Fitting a minibinder to the dioxygenase iboH

This site on iboH, a 2-oxoglutarate-dependent dioxygenase from Amanita muscaria, poses a mixed chemical problem. Aromatic and aliphatic side chains lie beside charged groups and the polar backbone of a beta strand, and a partner has to cover this surface while replacing the hydrogen bonds it makes with water.

The target sequence: MPPTIRNNFPLFHDFVTASHFITQTILMRLSDAMYLEGSTRFENSHREDKPSTTTLVLLHYPKNFDNAHSGHNKHTDIGSLTLLFTPQWGLQLLSPIQKSKSWLWVQPRPGHAVINVGDSLRFLSGKRLKSCLHRVYPTGEVYQEEDRYSIAYFLRPESAANFEDVDGKVVSAKRWHDEKYVTYTEPHEKQDLSNILTGGMDQILA

The starting binder, 63 residues long: MKLSDLALEALDILIKMANSKVTTVEYKKDENGDYYFRIIFEDDDGVEEVVIIYPDGDVDFRR

Predicted complex (target, then binder):
Amino acid sequence: MPPTIRNNFPLFHDFVTASHFITQTILMRLSDAMYLEGSTRFENSHREDKPSTTTLVLLHYPKNFDNAHSGHNKHTDIGSLTLLFTPQWGLQLLSPIQKSKSWLWVQPRPGHAVINVGDSLRFLSGKRLKSCLHRVYPTGEVYQEEDRYSIAYFLRPESAANFEDVDGKVVSAKRWHDEKYVTYTEPHEKQDLSNILTGGMDQILA
Amino acid sequence: MKLSDLALEALDILIKMANSKVTTVEYKKDENGDYYFRIIFEDDDGVEEVVIIYPDGDVDFRR
Repeated sequence: MPPTIRNNFPLFHDFVTASHFITQTILMRLSDAMYLEGSTRFENSHREDKPSTTTLVLLHYPKNFDNAHSGHNKHTDIGSLTLLFTPQWGLQLLSPIQKSKSWLWVQPRPGHAVINVGDSLRFLSGKRLKSCLHRVYPTGEVYQEEDRYSIAYFLRPESAANFEDVDGKVVSAKRWHDEKYVTYTEPHEKQDLSNILTGGMDQILA
Repeated sequence: MKLSDLALEALDILIKMANSKVTTVEYKKDENGDYYFRIIFEDDDGVEEVVIIYPDGDVDFRR
């Protein structure tokens, strides 16, 4: 296993390089659209040469014949932008229309990425942007009957960047990451008690 | 190479590694800006095991 990954270092580095360019471009256009200047521009908190928790993640969801434990509970992403490649059905988002409570399937499309906003960008924007509440849910009868794979590039701010969190408390991007990361790893029933896992978006969208 | 082509190649690698019970592969920077792999396996009891592979080829288990 390790030798296989080692032989593909250039591939993963090329992936990160391309993903960074794309997400930087999106951040610059969002900054332009919001008339941000100087240090308040989003791209200036996402410089590639600064420490961050930005991560390229390859995820394998093994088939599972116990639907109560399948997939990921509803959540928002920690960081700023996510580029998601998912060749299979399973991703749902909660409708952005405030009066709707329905989960919508996100159709897989060859050659395309799903792009969504996470908590850090929501907070950096002064909560003008909304982070996407989403989950991974079984597509079959009662169970996840196929292995599911996804690839995500999580762009996250420089660790020292500050913003007001869900409760208005000033926190660093690193602290927000570490606090939320812990909640992601907990059992679903404990997660259901957490305002951090959903970034407070389930209260807004409900 | 287009990002979508890179994603297809990365997907092929992940599918092959899933045969060895890999659930997660992360590619990220340390505090010095050097990229490394963090690979997560699940054993039969659901306990996570972690391997870290550094750019120099050095390998560290459980972190």

Every structure here, and every gain, loss or tie, is a computational estimate rather than a measurement. The starting binder lays its helix against the target and pairs its first strand with the backbone of target Leu56, Leu58 and His60. Each step makes one or more mutations in the parent, meaning the best design so far, and is judged against it. Mutations always refer to the binder.

Step 1 makes I15E in the helix, and binding is expected to decrease relative to the parent. Binder Ile15 rests against target Tyr149, and glutamate keeps that contact, but binder Ala18, Thr24 and Val25 lose packing along the target strand. A charge beside the ring may be a poor trade in this parent, though the wider shifts could matter as much. The mutation is dropped.

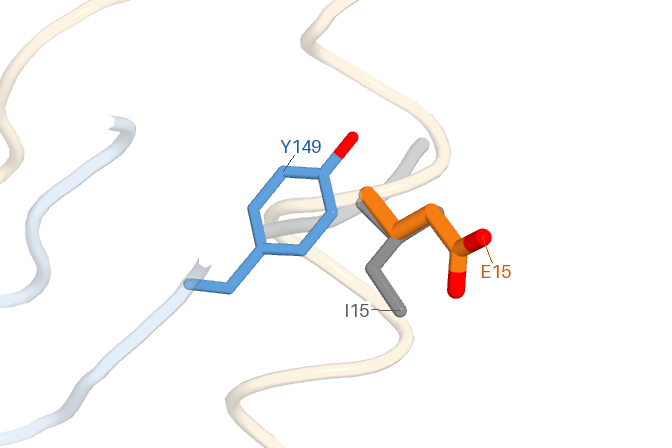
I15E beside target Tyr149, with the old side chain in gray, the new one in orange and the target in blue. Dashes in these pictures mark polar contacts in a single prediction; the text goes by what most predictions agree on, which may be fewer bonds.

Step 2 is Y27F + G57Y, after which predicted binding is reduced. On the first strand, binder Phe27 keeps the tyrosine's contacts with target Phe12, His13 and Val16 but loses Phe9. On the fourth, binder Gly57 grazes target Arg6, while the much larger tyrosine finds no stable partner. This step cannot separate the two effects, and the parent stays.

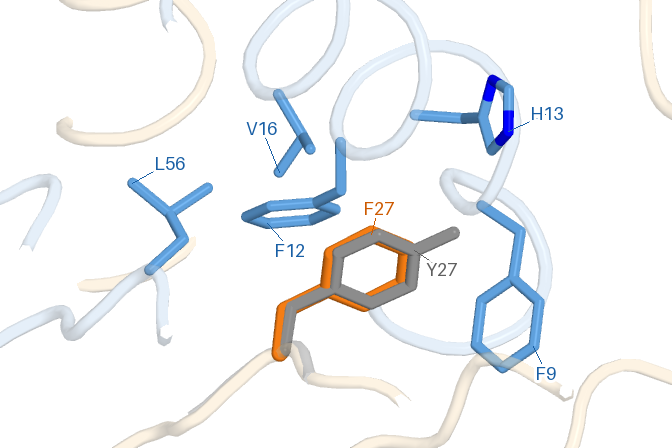
Y27F with target Phe9, Phe12, His13, Val16 and Leu56.

In step 3, the computed outcome of L6Y for engagement of the target is an improvement. Leu6, on the binder helix, touches target Leu11, Asp14 and Phe15, and tyrosine keeps these while reaching target Ala18. Its broad ring plausibly covers more of the target helix, with a hydroxyl that tolerates the polar surroundings of an aspartate. L6Y is carried forward.

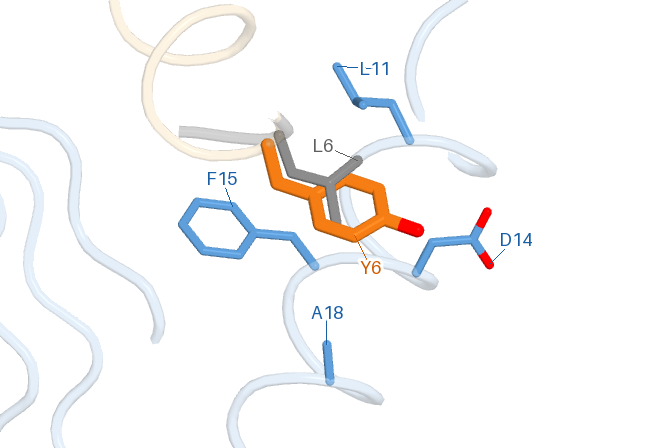
L6Y with target Leu11, Asp14, Phe15 and Ala18.

In step 4, the binder bearing K28S + I53W is predicted to stick worse than the parent. On the first strand, serine trades the lysine's packing against target Thr55 for a hydrogen bond. On the third, binder Ile53 touches target Arg6, whereas tryptophan meets target Met1 and Pro2. Either the lost packing or the added bulk could be responsible, and neither mutation is kept.

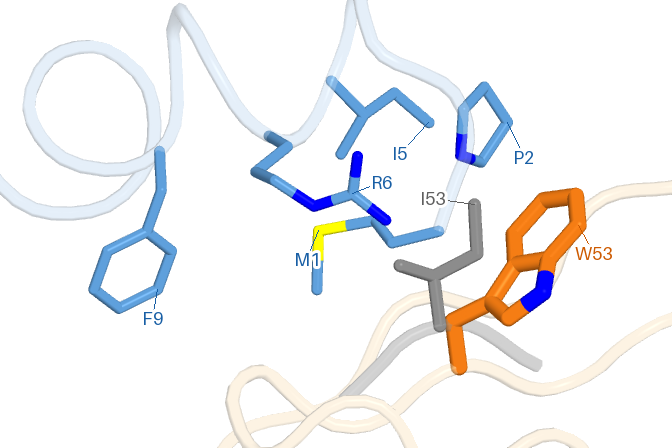
I53W with target Met1, Pro2, Ile5, Arg6 and Phe9.

Step 5 brings I15Y + Y27S, and binding is expected to fall far below the parent's. The binder can no longer be placed reliably, so there are no new contacts to read. Serine removes the ring that sits among target Phe9, Phe12, His13 and Val16, a likely cost, although a larger residue beside target Tyr149 may contribute. Both are discarded.

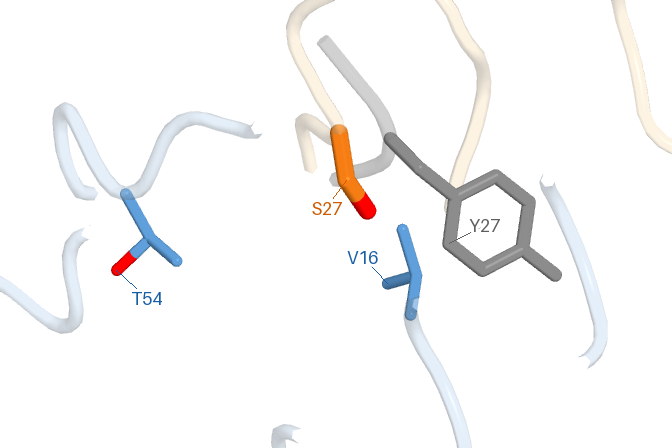
Y27S near target Val16 and Thr54, with the old binder laid onto the new pose.

Predicted binding after step 6, Y6V + A7L + K29Q + I53L, is sharply reduced. Binder Val6 falls short of target Asp14 and Ala18, and binder Gln29, on the first strand, exchanges a salt bridge to target Glu48 for a hydrogen bond to Ser52. The new leucines touch more of the target, including Ile151 from position 7 and Phe9 from position 53, so added contact need not rescue a design. The parent stands.

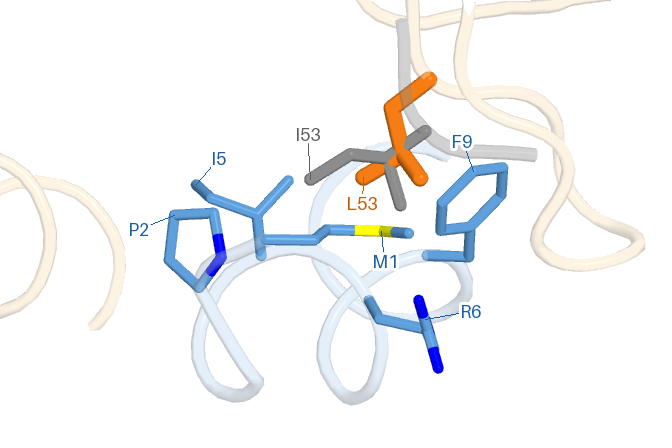
I53L with target Met1, Pro2, Ile5, Arg6 and Phe9.

Step 7 takes Y27F alone, and the computed outcome is essentially no change. Phenylalanine keeps the same target neighbors and the backbone hydrogen bond to target Leu56, so the hydroxyl appears dispensable. That casts suspicion on G57Y in step 2, although the parent there is different. The mutation is not adopted here.

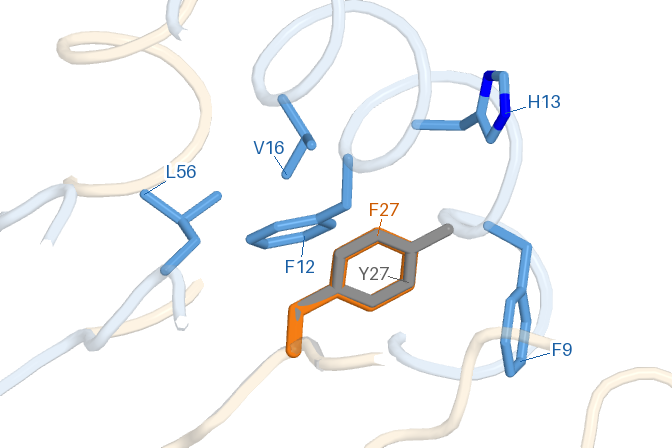
Y27F among target Phe9, Phe12, His13, Val16 and Leu56.

In step 8, the binder bearing A7V + Y27F is predicted to hold slightly better than the parent. On the binder helix, Ala7 touches target Phe85, while valine also reaches target Phe15. Position 27 keeps its contacts. Since Y27F alone is neutral on this same parent, the small gain probably comes from valine filling space between the two target rings. Both mutations go forward.

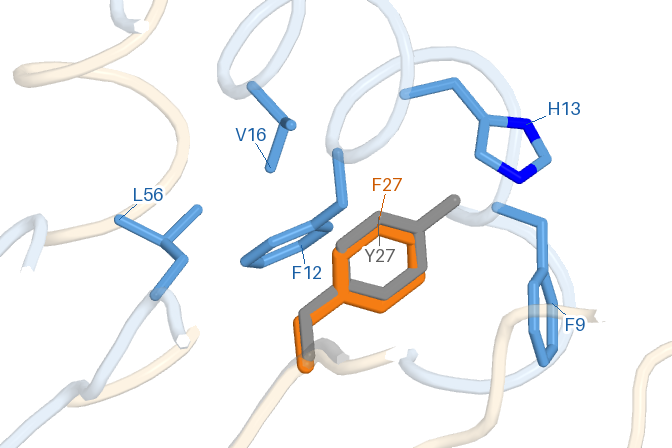
Y27F beside target Phe9, Phe12, His13, Val16 and Leu56.

With T24E in step 9, binding is expected to stay level with the parent. Thr24, on the binder's first strand, only brushes the target strand, whereas the longer glutamate lies against target Val57 and Leu59, presumably through its methylene groups. Losses elsewhere, including binder Tyr6 against target Ala18, may offset this. The parent is retained.

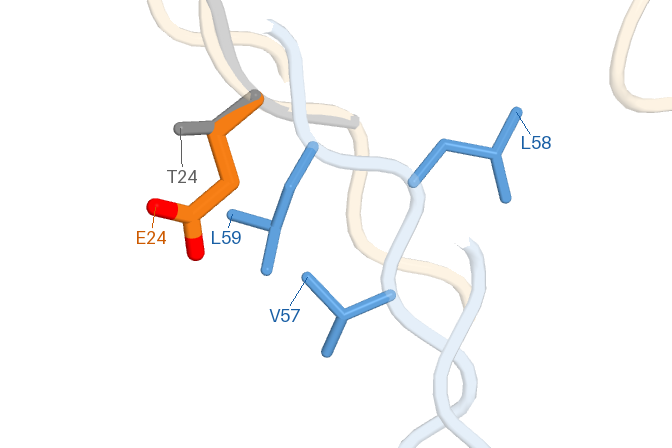
T24E with target Val57, Leu58 and Leu59.

Modelled binding after step 10, V7K + V25I + F27R + Y35F, is greatly reduced, and no dependable pose emerges. In the parent, binder Val7 and Phe27 both lie against target phenylalanines, where a positive charge would be costly to bury. These look more damaging than the conservative changes at binder Val25, beside target Leu58, and binder Tyr35, beside target His13, but none is isolated here. All are dropped.

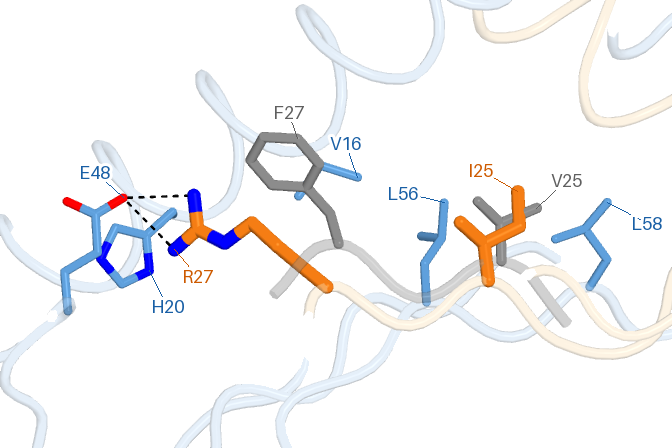
F27R and V25I near target Val16, His20, Glu48, Leu56 and Leu58, with the old binder laid onto the new pose.

In step 11, the predicted outcome of Y35F is no real change in engagement. This residue on the binder's second strand touches target His13 and Val16 with or without its hydroxyl, suggesting that the ring does the work and that Y35F alone does not explain step 10. The parent keeps its tyrosine.

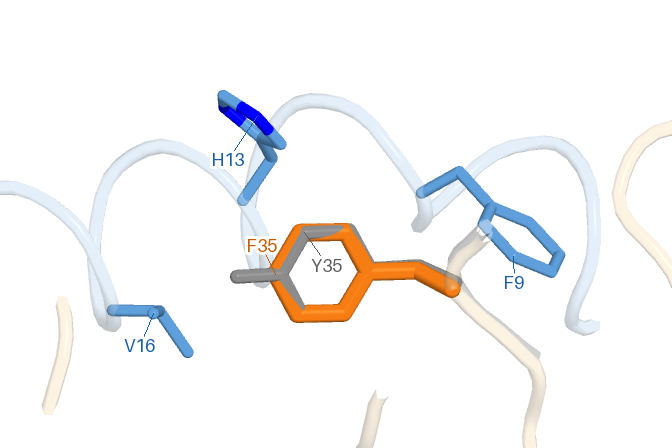
Y35F with target Phe9, His13 and Val16.

In step 12, the binder bearing N19E + T24E + Y36L + V50I is predicted to stick slightly better than the parent. Binder Glu24 again lies across target Val57 and Leu59, and binder Glu26 gains a hydrogen bond to target Thr55. Position 36, on the second strand, only skims target Phe9 before and after, while positions 19 in the helix and 50 in the third strand make no lasting target contact. As T24E alone is neutral, the contacts do not clearly explain the gain. All four are carried forward.

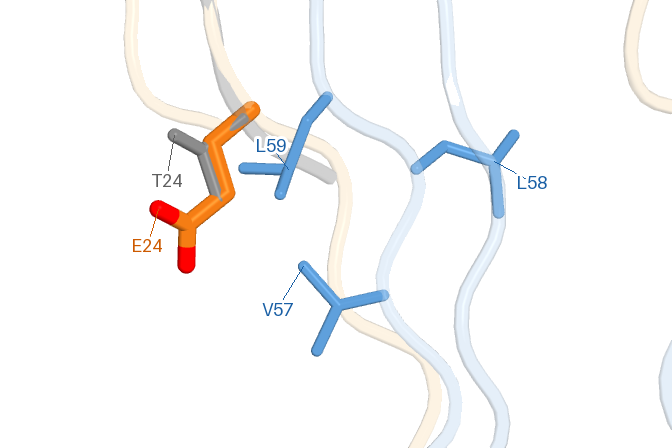
T24E beside target Val57, Leu58 and Leu59.

Step 13 introduces M17L + A18S + V22A + P55S, and binding is expected to stay level. In the binder helix, position 17 moves from target Ile5 to Met1, and binder Ser18 adds a hydrogen bond to target Tyr149. In the loops, binder Ala22 loses target Pro2 but keeps the backbone hydrogen bond to His60, and binder Ser55 stays against target Phe9. Small gains and losses may cancel, and the parent remains.

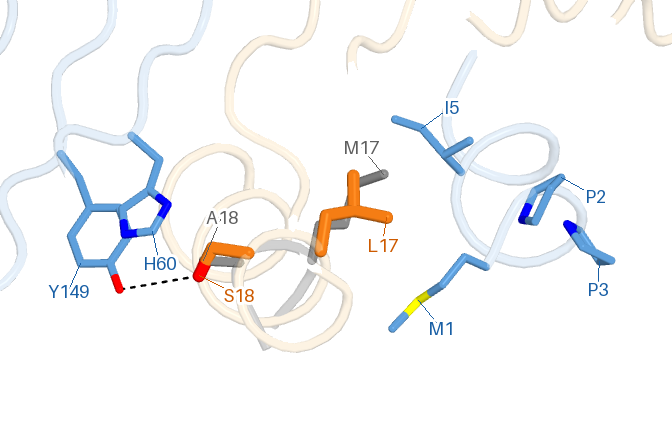
A18S and M17L with target Met1, Pro2, Pro3, Ile5, His60 and Tyr149.

Predicted binding after step 14, I15E + K16R, is about unchanged. Binder Glu15 keeps the contact with target Tyr149, and its helix neighbor has no steady target partner as lysine or arginine. The strand packing lost in step 1 is not disturbed this time, so the cost of glutamate seems to depend on context, whether the arginine or the altered parent. Neither mutation is kept.

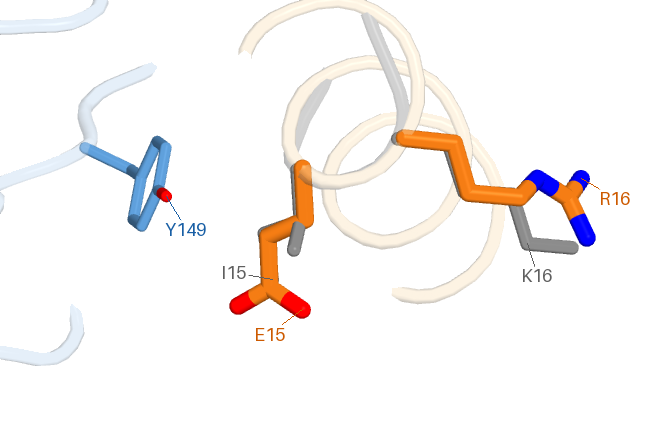
I15E and K16R with target Tyr149.

Step 15 isolates A18S, and its computed effect on engagement is negligible. Serine keeps the alanine's contact with target His60 and again forms a hydrogen bond to target Tyr149. Both hydroxyls must give up water to make that bond, which may leave little net benefit. The parent keeps Ala18.

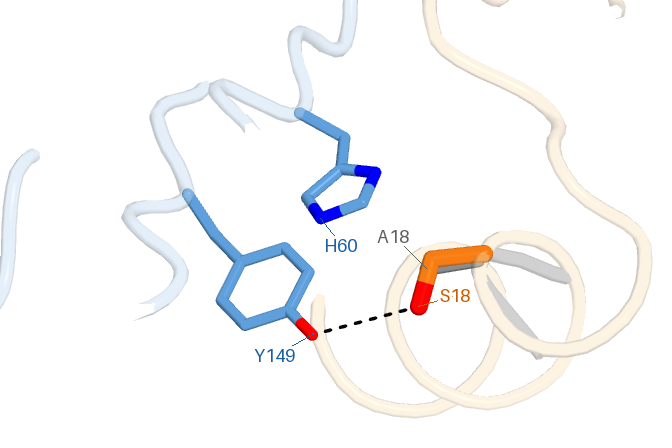
A18S with target His60 and Tyr149.

In step 16, the binder bearing Y6L + V7A + I15L + R38E is predicted to hold far worse than the parent. Binder Leu6 loses target Ala18, while binder Ala7 keeps the same aromatic neighbors with less bulk. Binder Leu15 still meets target Tyr149, and position 38, on the second strand, has no steady target contact either way. Undoing the earlier helix gains probably contributes, but these modest contact changes do not fully explain so large a loss. The set is dropped.

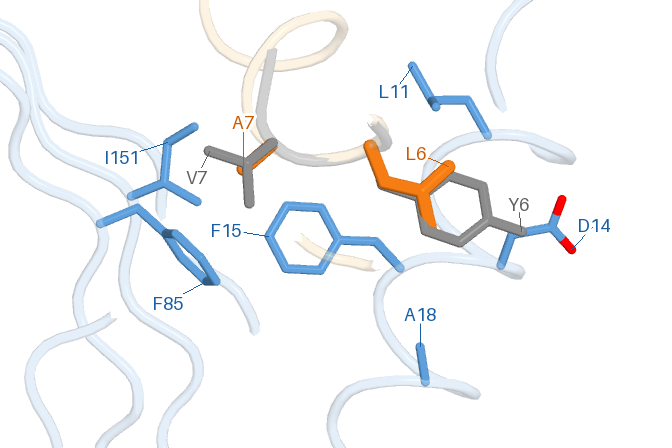
Y6L and V7A with target Leu11, Asp14, Phe15, Ala18, Phe85 and Ile151.

With T23H + V25M + F27V + F37V in step 17, binding is expected to decrease steeply, and the binder's placement becomes uncertain. In the parent, binder Thr23, Val25 and Phe27 pair with the target strand, while Phe37, on the binder's second strand, covers target Ile5, Phe9 and Phe12. Shrinking both rings may hollow out the interface, and the larger residues at 23 and 25 may disturb the pairing. None is kept.

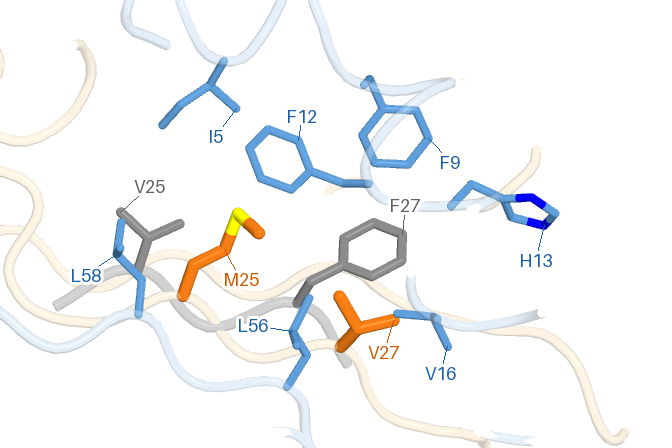
F27V and V25M near target Ile5, Phe9, Phe12, His13, Val16, Leu56 and Leu58, with the old binder laid onto the new pose.

The best design overall comes from step 12. It carries L6Y + A7V + N19E + T24E + Y27F + Y36L + V50I and is predicted to bind far better than the start, with a confidently modelled interface.

Its sequence: MKLSDYVLEALDILIKMAESKVTEVEFKKDENGDYLFRIIFEDDDGVEEIVIIYPDGDVDFRR

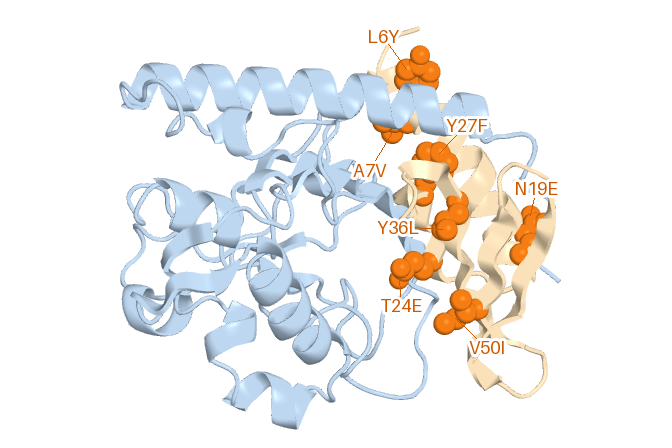
The final complex, with the target in pale blue, the binder in pale orange and side chains that differ from the start as orange spheres.

The predictions favor a binder that combines hydrophobic coverage with backbone pairing. On the binder helix, tyrosine at position 6, spanning target Leu11 to Ala18, has the clearest support, and valine at 7 seems to add a little against target Phe15 and Phe85. Binder positions 23, 25 and 27 pair with target His60, Leu58 and Leu56. Rings at binder positions 27, 35 and 37 cover the patch around target Phe9, Phe12 and His13. Either tyrosine or phenylalanine serves at 27 and 35, and glutamate is tolerated at 24.

The predictions disfavor positive charge at binder positions 7 and 27 and smaller side chains at 6, 27 and 37, though most of that evidence comes from combined mutations. Extra bulk at 53 or 57 appears only in designs predicted to bind worse, isoleucine is safer than glutamate at 15, and an added hydrogen bond at 18 brings no computed gain.